# Point mutations in a nanobody designed against a barstar domain-containing protein

The target is a barstar (barnase inhibitor) domain-containing protein from Actinomycetes.

Target sequence: MSEREYFACLGRRPGMFVGTASSFHQLTAFLTGYDQHAMRHGGQGLTGWHEWLVGGRGRSCNHAWPGQVLHIALPEGWNNIADLPPKDEKHAIKVLFQLLDEFAAEREASPGAQNSD

Starting nanobody sequence: ELQLVESGGGLVQAGGSLTVSCAASGFTSGTYPMGWSRQAPGKERELVAGIGILRRTHYADTVKGRFTISRDNAKNTLYLQMNSLKPEDTAMYYCARDALVLTDDEDWLYWGQGTQVTVSG

All structures and binding outcomes here are computed predictions, not measurements.

## Arg55 to Met

The first candidate changes Arg55 to Met in the binder's CDR2 (numbered sequentially along the chain), where the arginine only grazes target Glu102. With the mutation in place, predicted binding stays level, and the starting design is kept. Methionine makes equally little contact, suggesting that neither side chain contributes much.

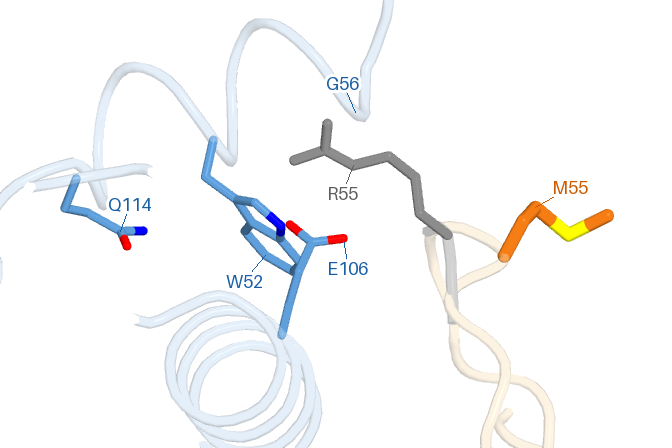
Arg55 to Met near target Trp52, Gly56 and Glu106, with the old side chain gray, the new one orange and target residues blue. Throughout, dashed lines are the polar contacts of just the one model drawn; the text counts only contacts that most of the models share.

## Leu102 to Tyr

Binder Leu102, in CDR3, lightly brushes target Arg4 and Asp101. Once it becomes tyrosine, binding is expected to decrease relative to the starting design, so leucine stays. The candidate cannot be placed reliably on the target, leaving no contacts to explain the loss.

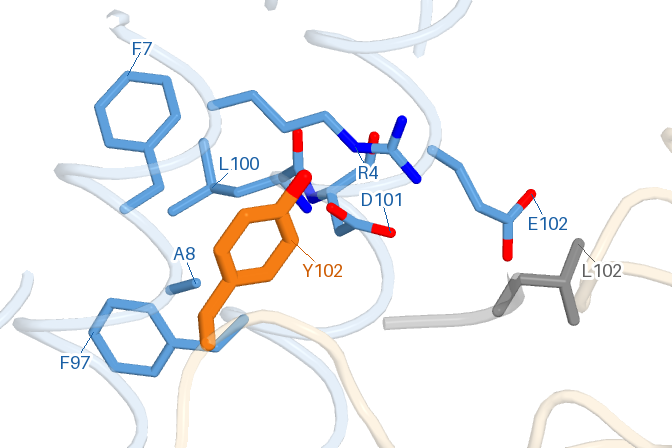
Leu102 to Tyr, laid onto the earlier design's pose, with target Arg4, Phe97 and Asp101.

## Ser29 to Arg

Binder Ser29, in CDR1, has no lasting contact with the target. For the candidate carrying arginine here, predicted association is favored over the starting design, and the mutation is carried forward. Arg29 forms salt bridges with target Glu76 and Asp88 and rests against target His91, which binder Tyr32 now also meets. The long, positive side chain probably helps by reaching an acidic patch that serine cannot.

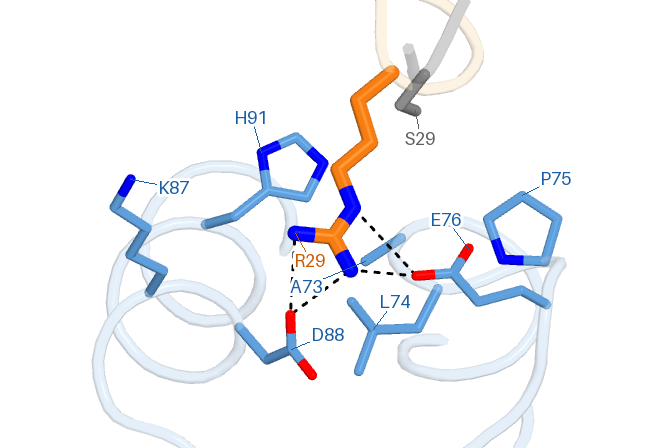
Ser29 to Arg, with target Glu76, Asp88 and His91.

## Ile53 to Glu

In CDR2, binder Ile53 lies against Val95, Gln98 and Leu99 of a target helix and makes a backbone hydrogen bond to target Glu102. With glutamate in its place, predicted binding falls sharply, and isoleucine is retained. No dependable binding mode emerges, plausibly because burying a charge against valine and leucine is costly.

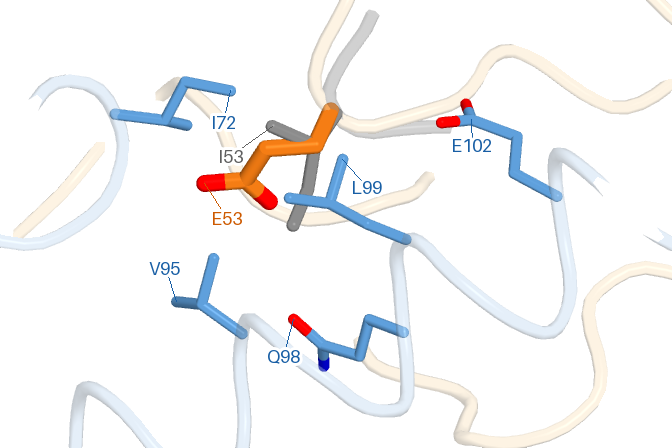
Ile53 to Glu, with target Val95, Gln98, Leu99 and Glu102.

## Leu100 to Ala

Binder Leu100, in CDR3, nestles among target Ala8, Gly11, Arg12, Phe97 and Gln98. Once it is shortened to alanine, binding is expected to drop far below that of the best design so far, which stands. The modelled complex is uncertain, but a methyl group probably leaves much of this space unfilled.

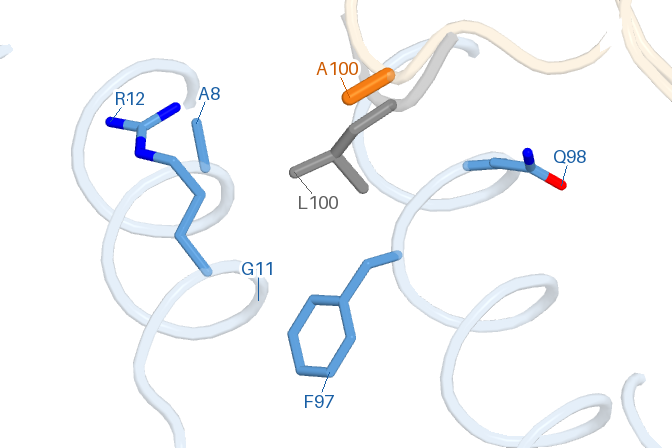
Leu100 to Ala, with target Ala8, Gly11, Arg12 and Phe97.

## Arg56 to Thr

Binder Arg56, in CDR2, leans on target Glu102 and Glu106. For the candidate with threonine here, modelled association is favored over the best design so far, and the mutation is kept. Thr56 hydrogen-bonds to both glutamates and adds a backbone hydrogen bond to Glu102. Well-placed hydrogen bonds appear to matter more here than an opposite charge.

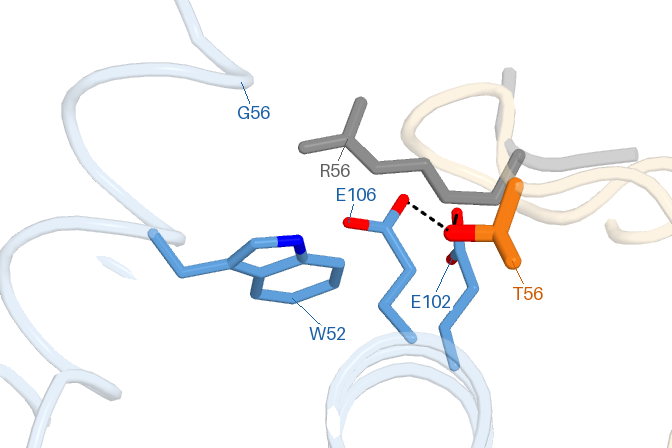
Arg56 to Thr, with target Trp52, Glu102 and Glu106.

## Thr56 to Tyr

This candidate changes the binder's new Thr56, bonded to target Glu102 and Glu106, to tyrosine. With the ring in place, predicted binding holds steady, and threonine stays. Tyr56 loses the side-chain hydrogen bonds but keeps the backbone one and also touches target Ala105, while binder Arg55 gains a salt bridge to target Glu106. These gains may offset the loss.

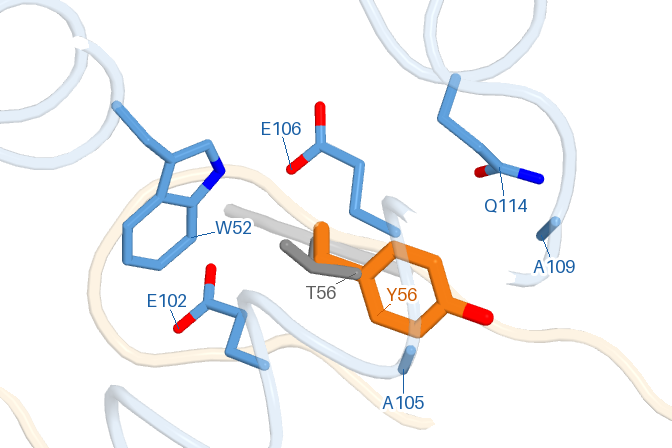
Thr56 to Tyr, with target Glu102, Ala105 and Glu106.

## Arg29 to Leu

Binder Arg29 pairs with target Glu76 and Asp88 and contacts His91. Once leucine replaces it, binding is expected to decrease greatly, so arginine remains. Leu29 finds no stable partner, the nanobody shifts, and binder Thr56 loses its hold on target Glu102. The salt bridges may therefore help set the whole binder's orientation.

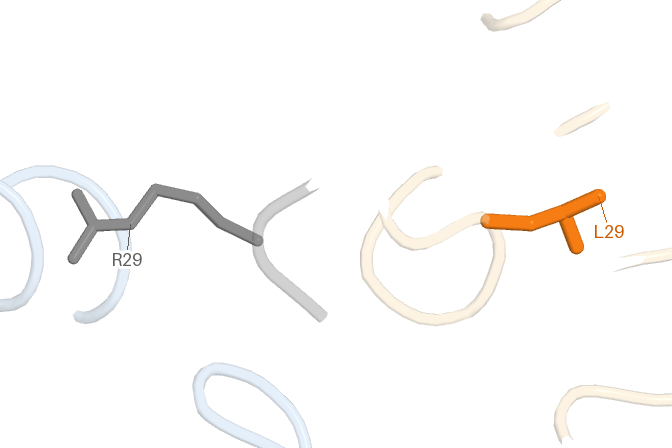
Arg29 to Leu, with the previous binder laid onto the new pose and no target residue near enough to draw.

## Leu100 to Glu

Binder Leu100 now sits against target Gly11, Arg12, Phe97 and Gln98. For the candidate bearing glutamate here, predicted association is strongly disfavored relative to the best design so far, and the mutation is dropped. No trustworthy arrangement of the complex results. Despite the nearby arginine, the site seems to need a sizeable nonpolar occupant.

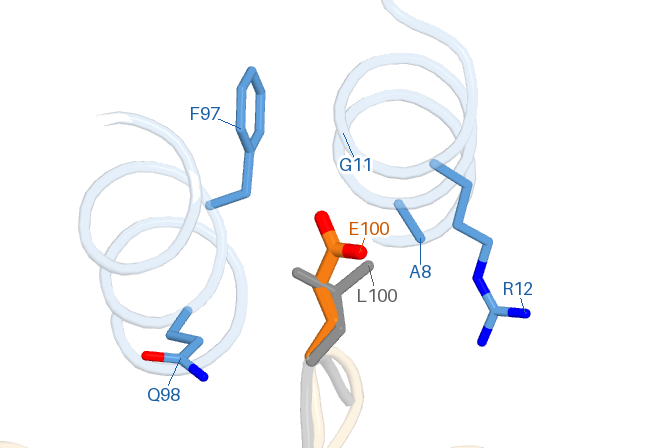
Leu100 to Glu, with target Gly11, Arg12, Phe97 and Gln98.

## Pro33 to Ala

Binder Pro33, in CDR1, rests on target Gln98. With alanine in its place, computed binding falls steeply, and proline is kept. Ala33 makes a backbone hydrogen bond to Gln98, and binder Ile53 gains contact with target Val95, so the contacts do not readily explain the loss. Proline's rigid ring may help hold the loop in shape.

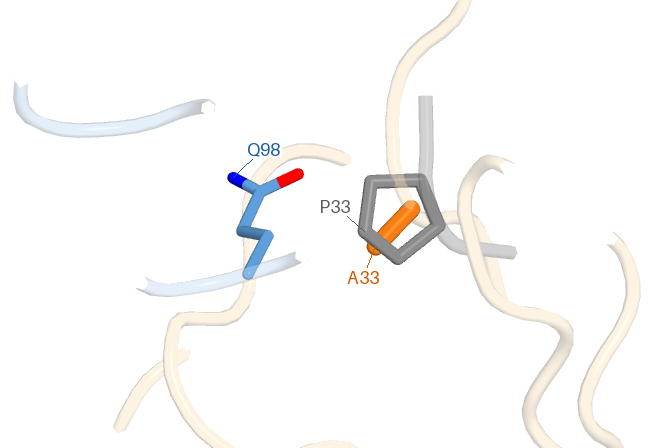
Pro33 to Ala, with target Gln98.

## Gly30 to Arg

Binder Gly30, in CDR1, makes no consistent target contact. Once it becomes arginine, binding is expected to increase over the best design so far, and the mutation is carried forward. Arg30 forms salt bridges with target Glu76 and Asp88 and lies against Pro75 and His91. Binder Arg29 gives up Asp88 and His91, instead touching target Pro75 and hydrogen-bonding to its backbone. Together, the arginines probably cover this patch more fully than one does.

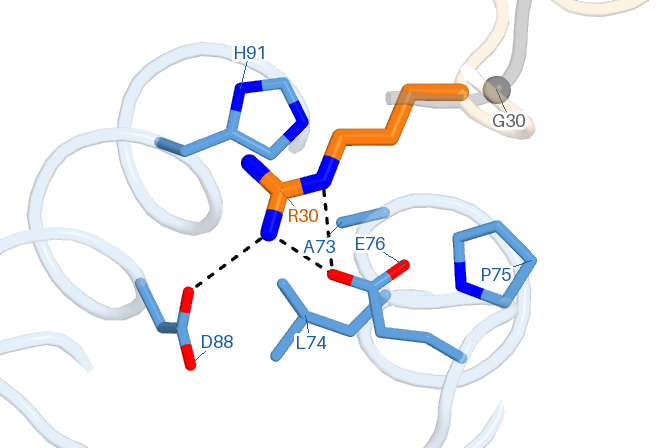
Gly30 to Arg, with target Pro75, Glu76, Asp88 and His91.

## Thr56 to Lys

Binder Thr56 hydrogen-bonds to target Glu102 and Glu106. For the lysine candidate, modelled association is heavily disfavored, and threonine stays. Lys56 touches target Trp52 and forms a salt bridge with Glu106, but loses the bonds to Glu102. Threonine and tyrosine share a backbone bond to Glu102 that arginine and lysine both lack, which may explain the preference at this position.

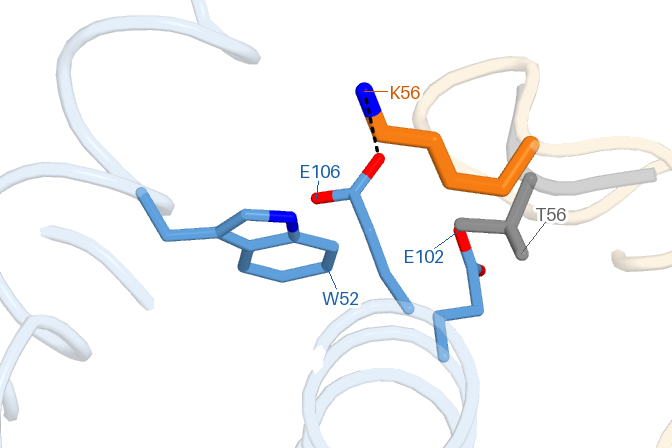
Thr56 to Lys, with target Trp52, Glu102 and Glu106.

## Leu100 to Asp

Binder Leu100 contacts target Gly11, Arg12 and Phe97 in the best design so far. With aspartate in its place, predicted binding falls by a wide margin, and leucine is retained. Asp100 holds no steady contact, and the binder moves, pulling both CDR1 arginines off target Pro75. A short, charged side chain apparently cannot anchor CDR3 here.

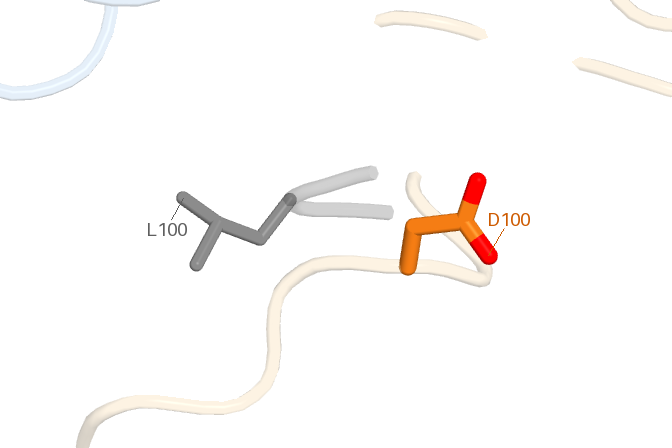
Leu100 to Asp, with the previous binder laid onto the new pose and no target residue near enough to draw.

## Asp107 to Tyr

Binder Asp107, in CDR3, forms a salt bridge with target Arg12. Once tyrosine replaces it, binding is expected to decrease markedly relative to the best design so far, and aspartate is kept. Tyr107 rests on Arg12 and hydrogen-bonds to it, but the ion pair is gone, and binder Asp104 loses its salt bridge to the same arginine. A neutral contact probably cannot make up for both charged ones.

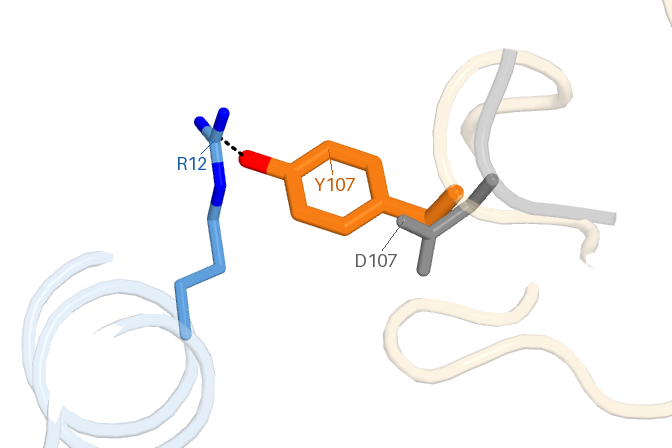
Asp107 to Tyr, with target Arg12.

## Leu100 to Glu alongside Arg30

Glutamate again replaces binder Leu100, the partner of target Gly11, Arg12 and Phe97, this time in a binder carrying Arg30. For this candidate, predicted association is greatly disfavored relative to the best design so far, and leucine stays. Glu100 forms a salt bridge with target Arg12, but binder Asp107 loses its own, and binder Val101 and Leu102 let go of target Asp101. The new ion pair seems a poor substitute for leucine's nonpolar bulk.

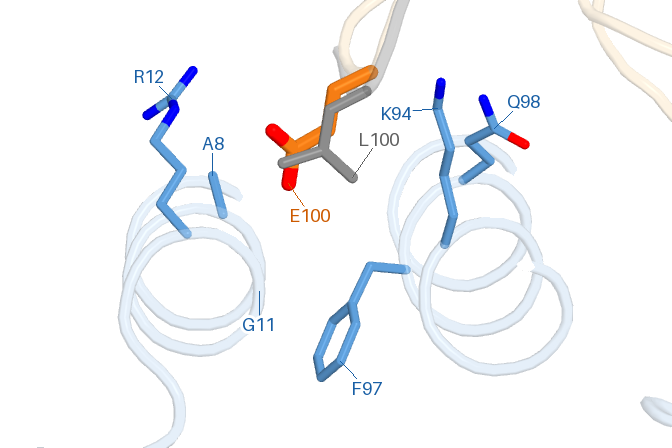
Leu100 to Glu, with target Gly11, Arg12, Lys94 and Phe97.

## Leu54 to Phe

Binder Leu54, in CDR2, sits among target Trp52, Leu53, Gly56, Ile72 and Leu99 and makes a backbone hydrogen bond to target Glu102. With phenylalanine in its place, predicted binding stays about level with the best design so far, and leucine is retained. Phe54 keeps all these contacts and also reaches target Arg57. This largely nonpolar pocket seems to accept the larger ring without rewarding it.

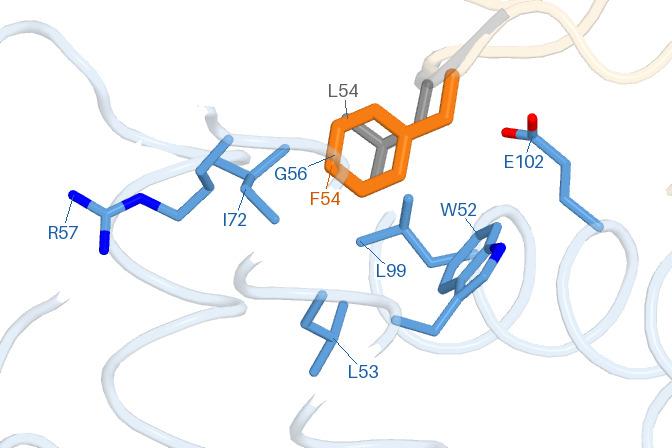
Leu54 to Phe, with target Trp52, Leu53, Arg57, Ile72 and Leu99.

## The final design and the target's preferences

The best design overall combines Ser29 to Arg, Gly30 to Arg and Arg56 to Thr. It is predicted to bind far better than the starting design, and its interface is modelled with confidence.

Final nanobody sequence: ELQLVESGGGLVQAGGSLTVSCAASGFTRRTYPMGWSRQAPGKERELVAGIGILRTTHYADTVKGRFTISRDNAKNTLYLQMNSLKPEDTAMYYCARDALVLTDDEDWLYWGQGTQVTVSG

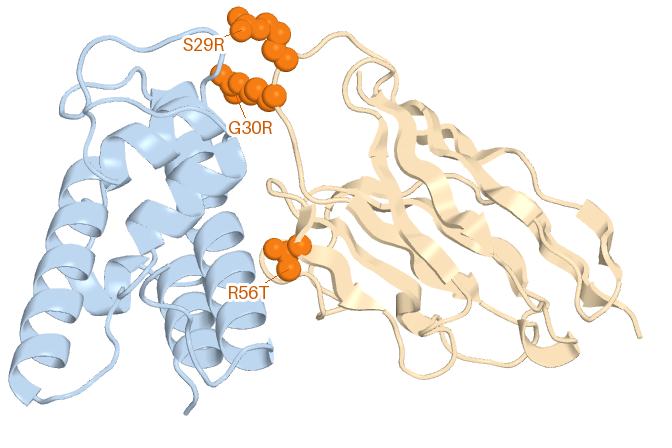
The whole final complex, with the target pale blue, the binder pale orange, and the side chains of binder Arg29, Arg30 and Thr56 as orange spheres.

The predictions favor a binder that grips the target helix bearing Phe97, Gln98 and Leu99 with sizeable nonpolar side chains: isoleucine at binder position 53, leucine or phenylalanine at 54, and leucine at 100. They also favor proline at binder position 33, against target Gln98.

Around this core, they favor matching polar partners. Arginines at binder positions 29 and 30 cover target Pro75, Glu76 and Asp88, while aspartates at binder positions 104 and 107 pair with target Arg12. At binder position 56, threonine or tyrosine preserves the backbone hydrogen bond to target Glu102.

On the binder, the predictions argue against acidic residues at 53 or 100, alanine at 33 or 100, long basic side chains at 56, tyrosine at 102, and giving up the charge at 29 or 107.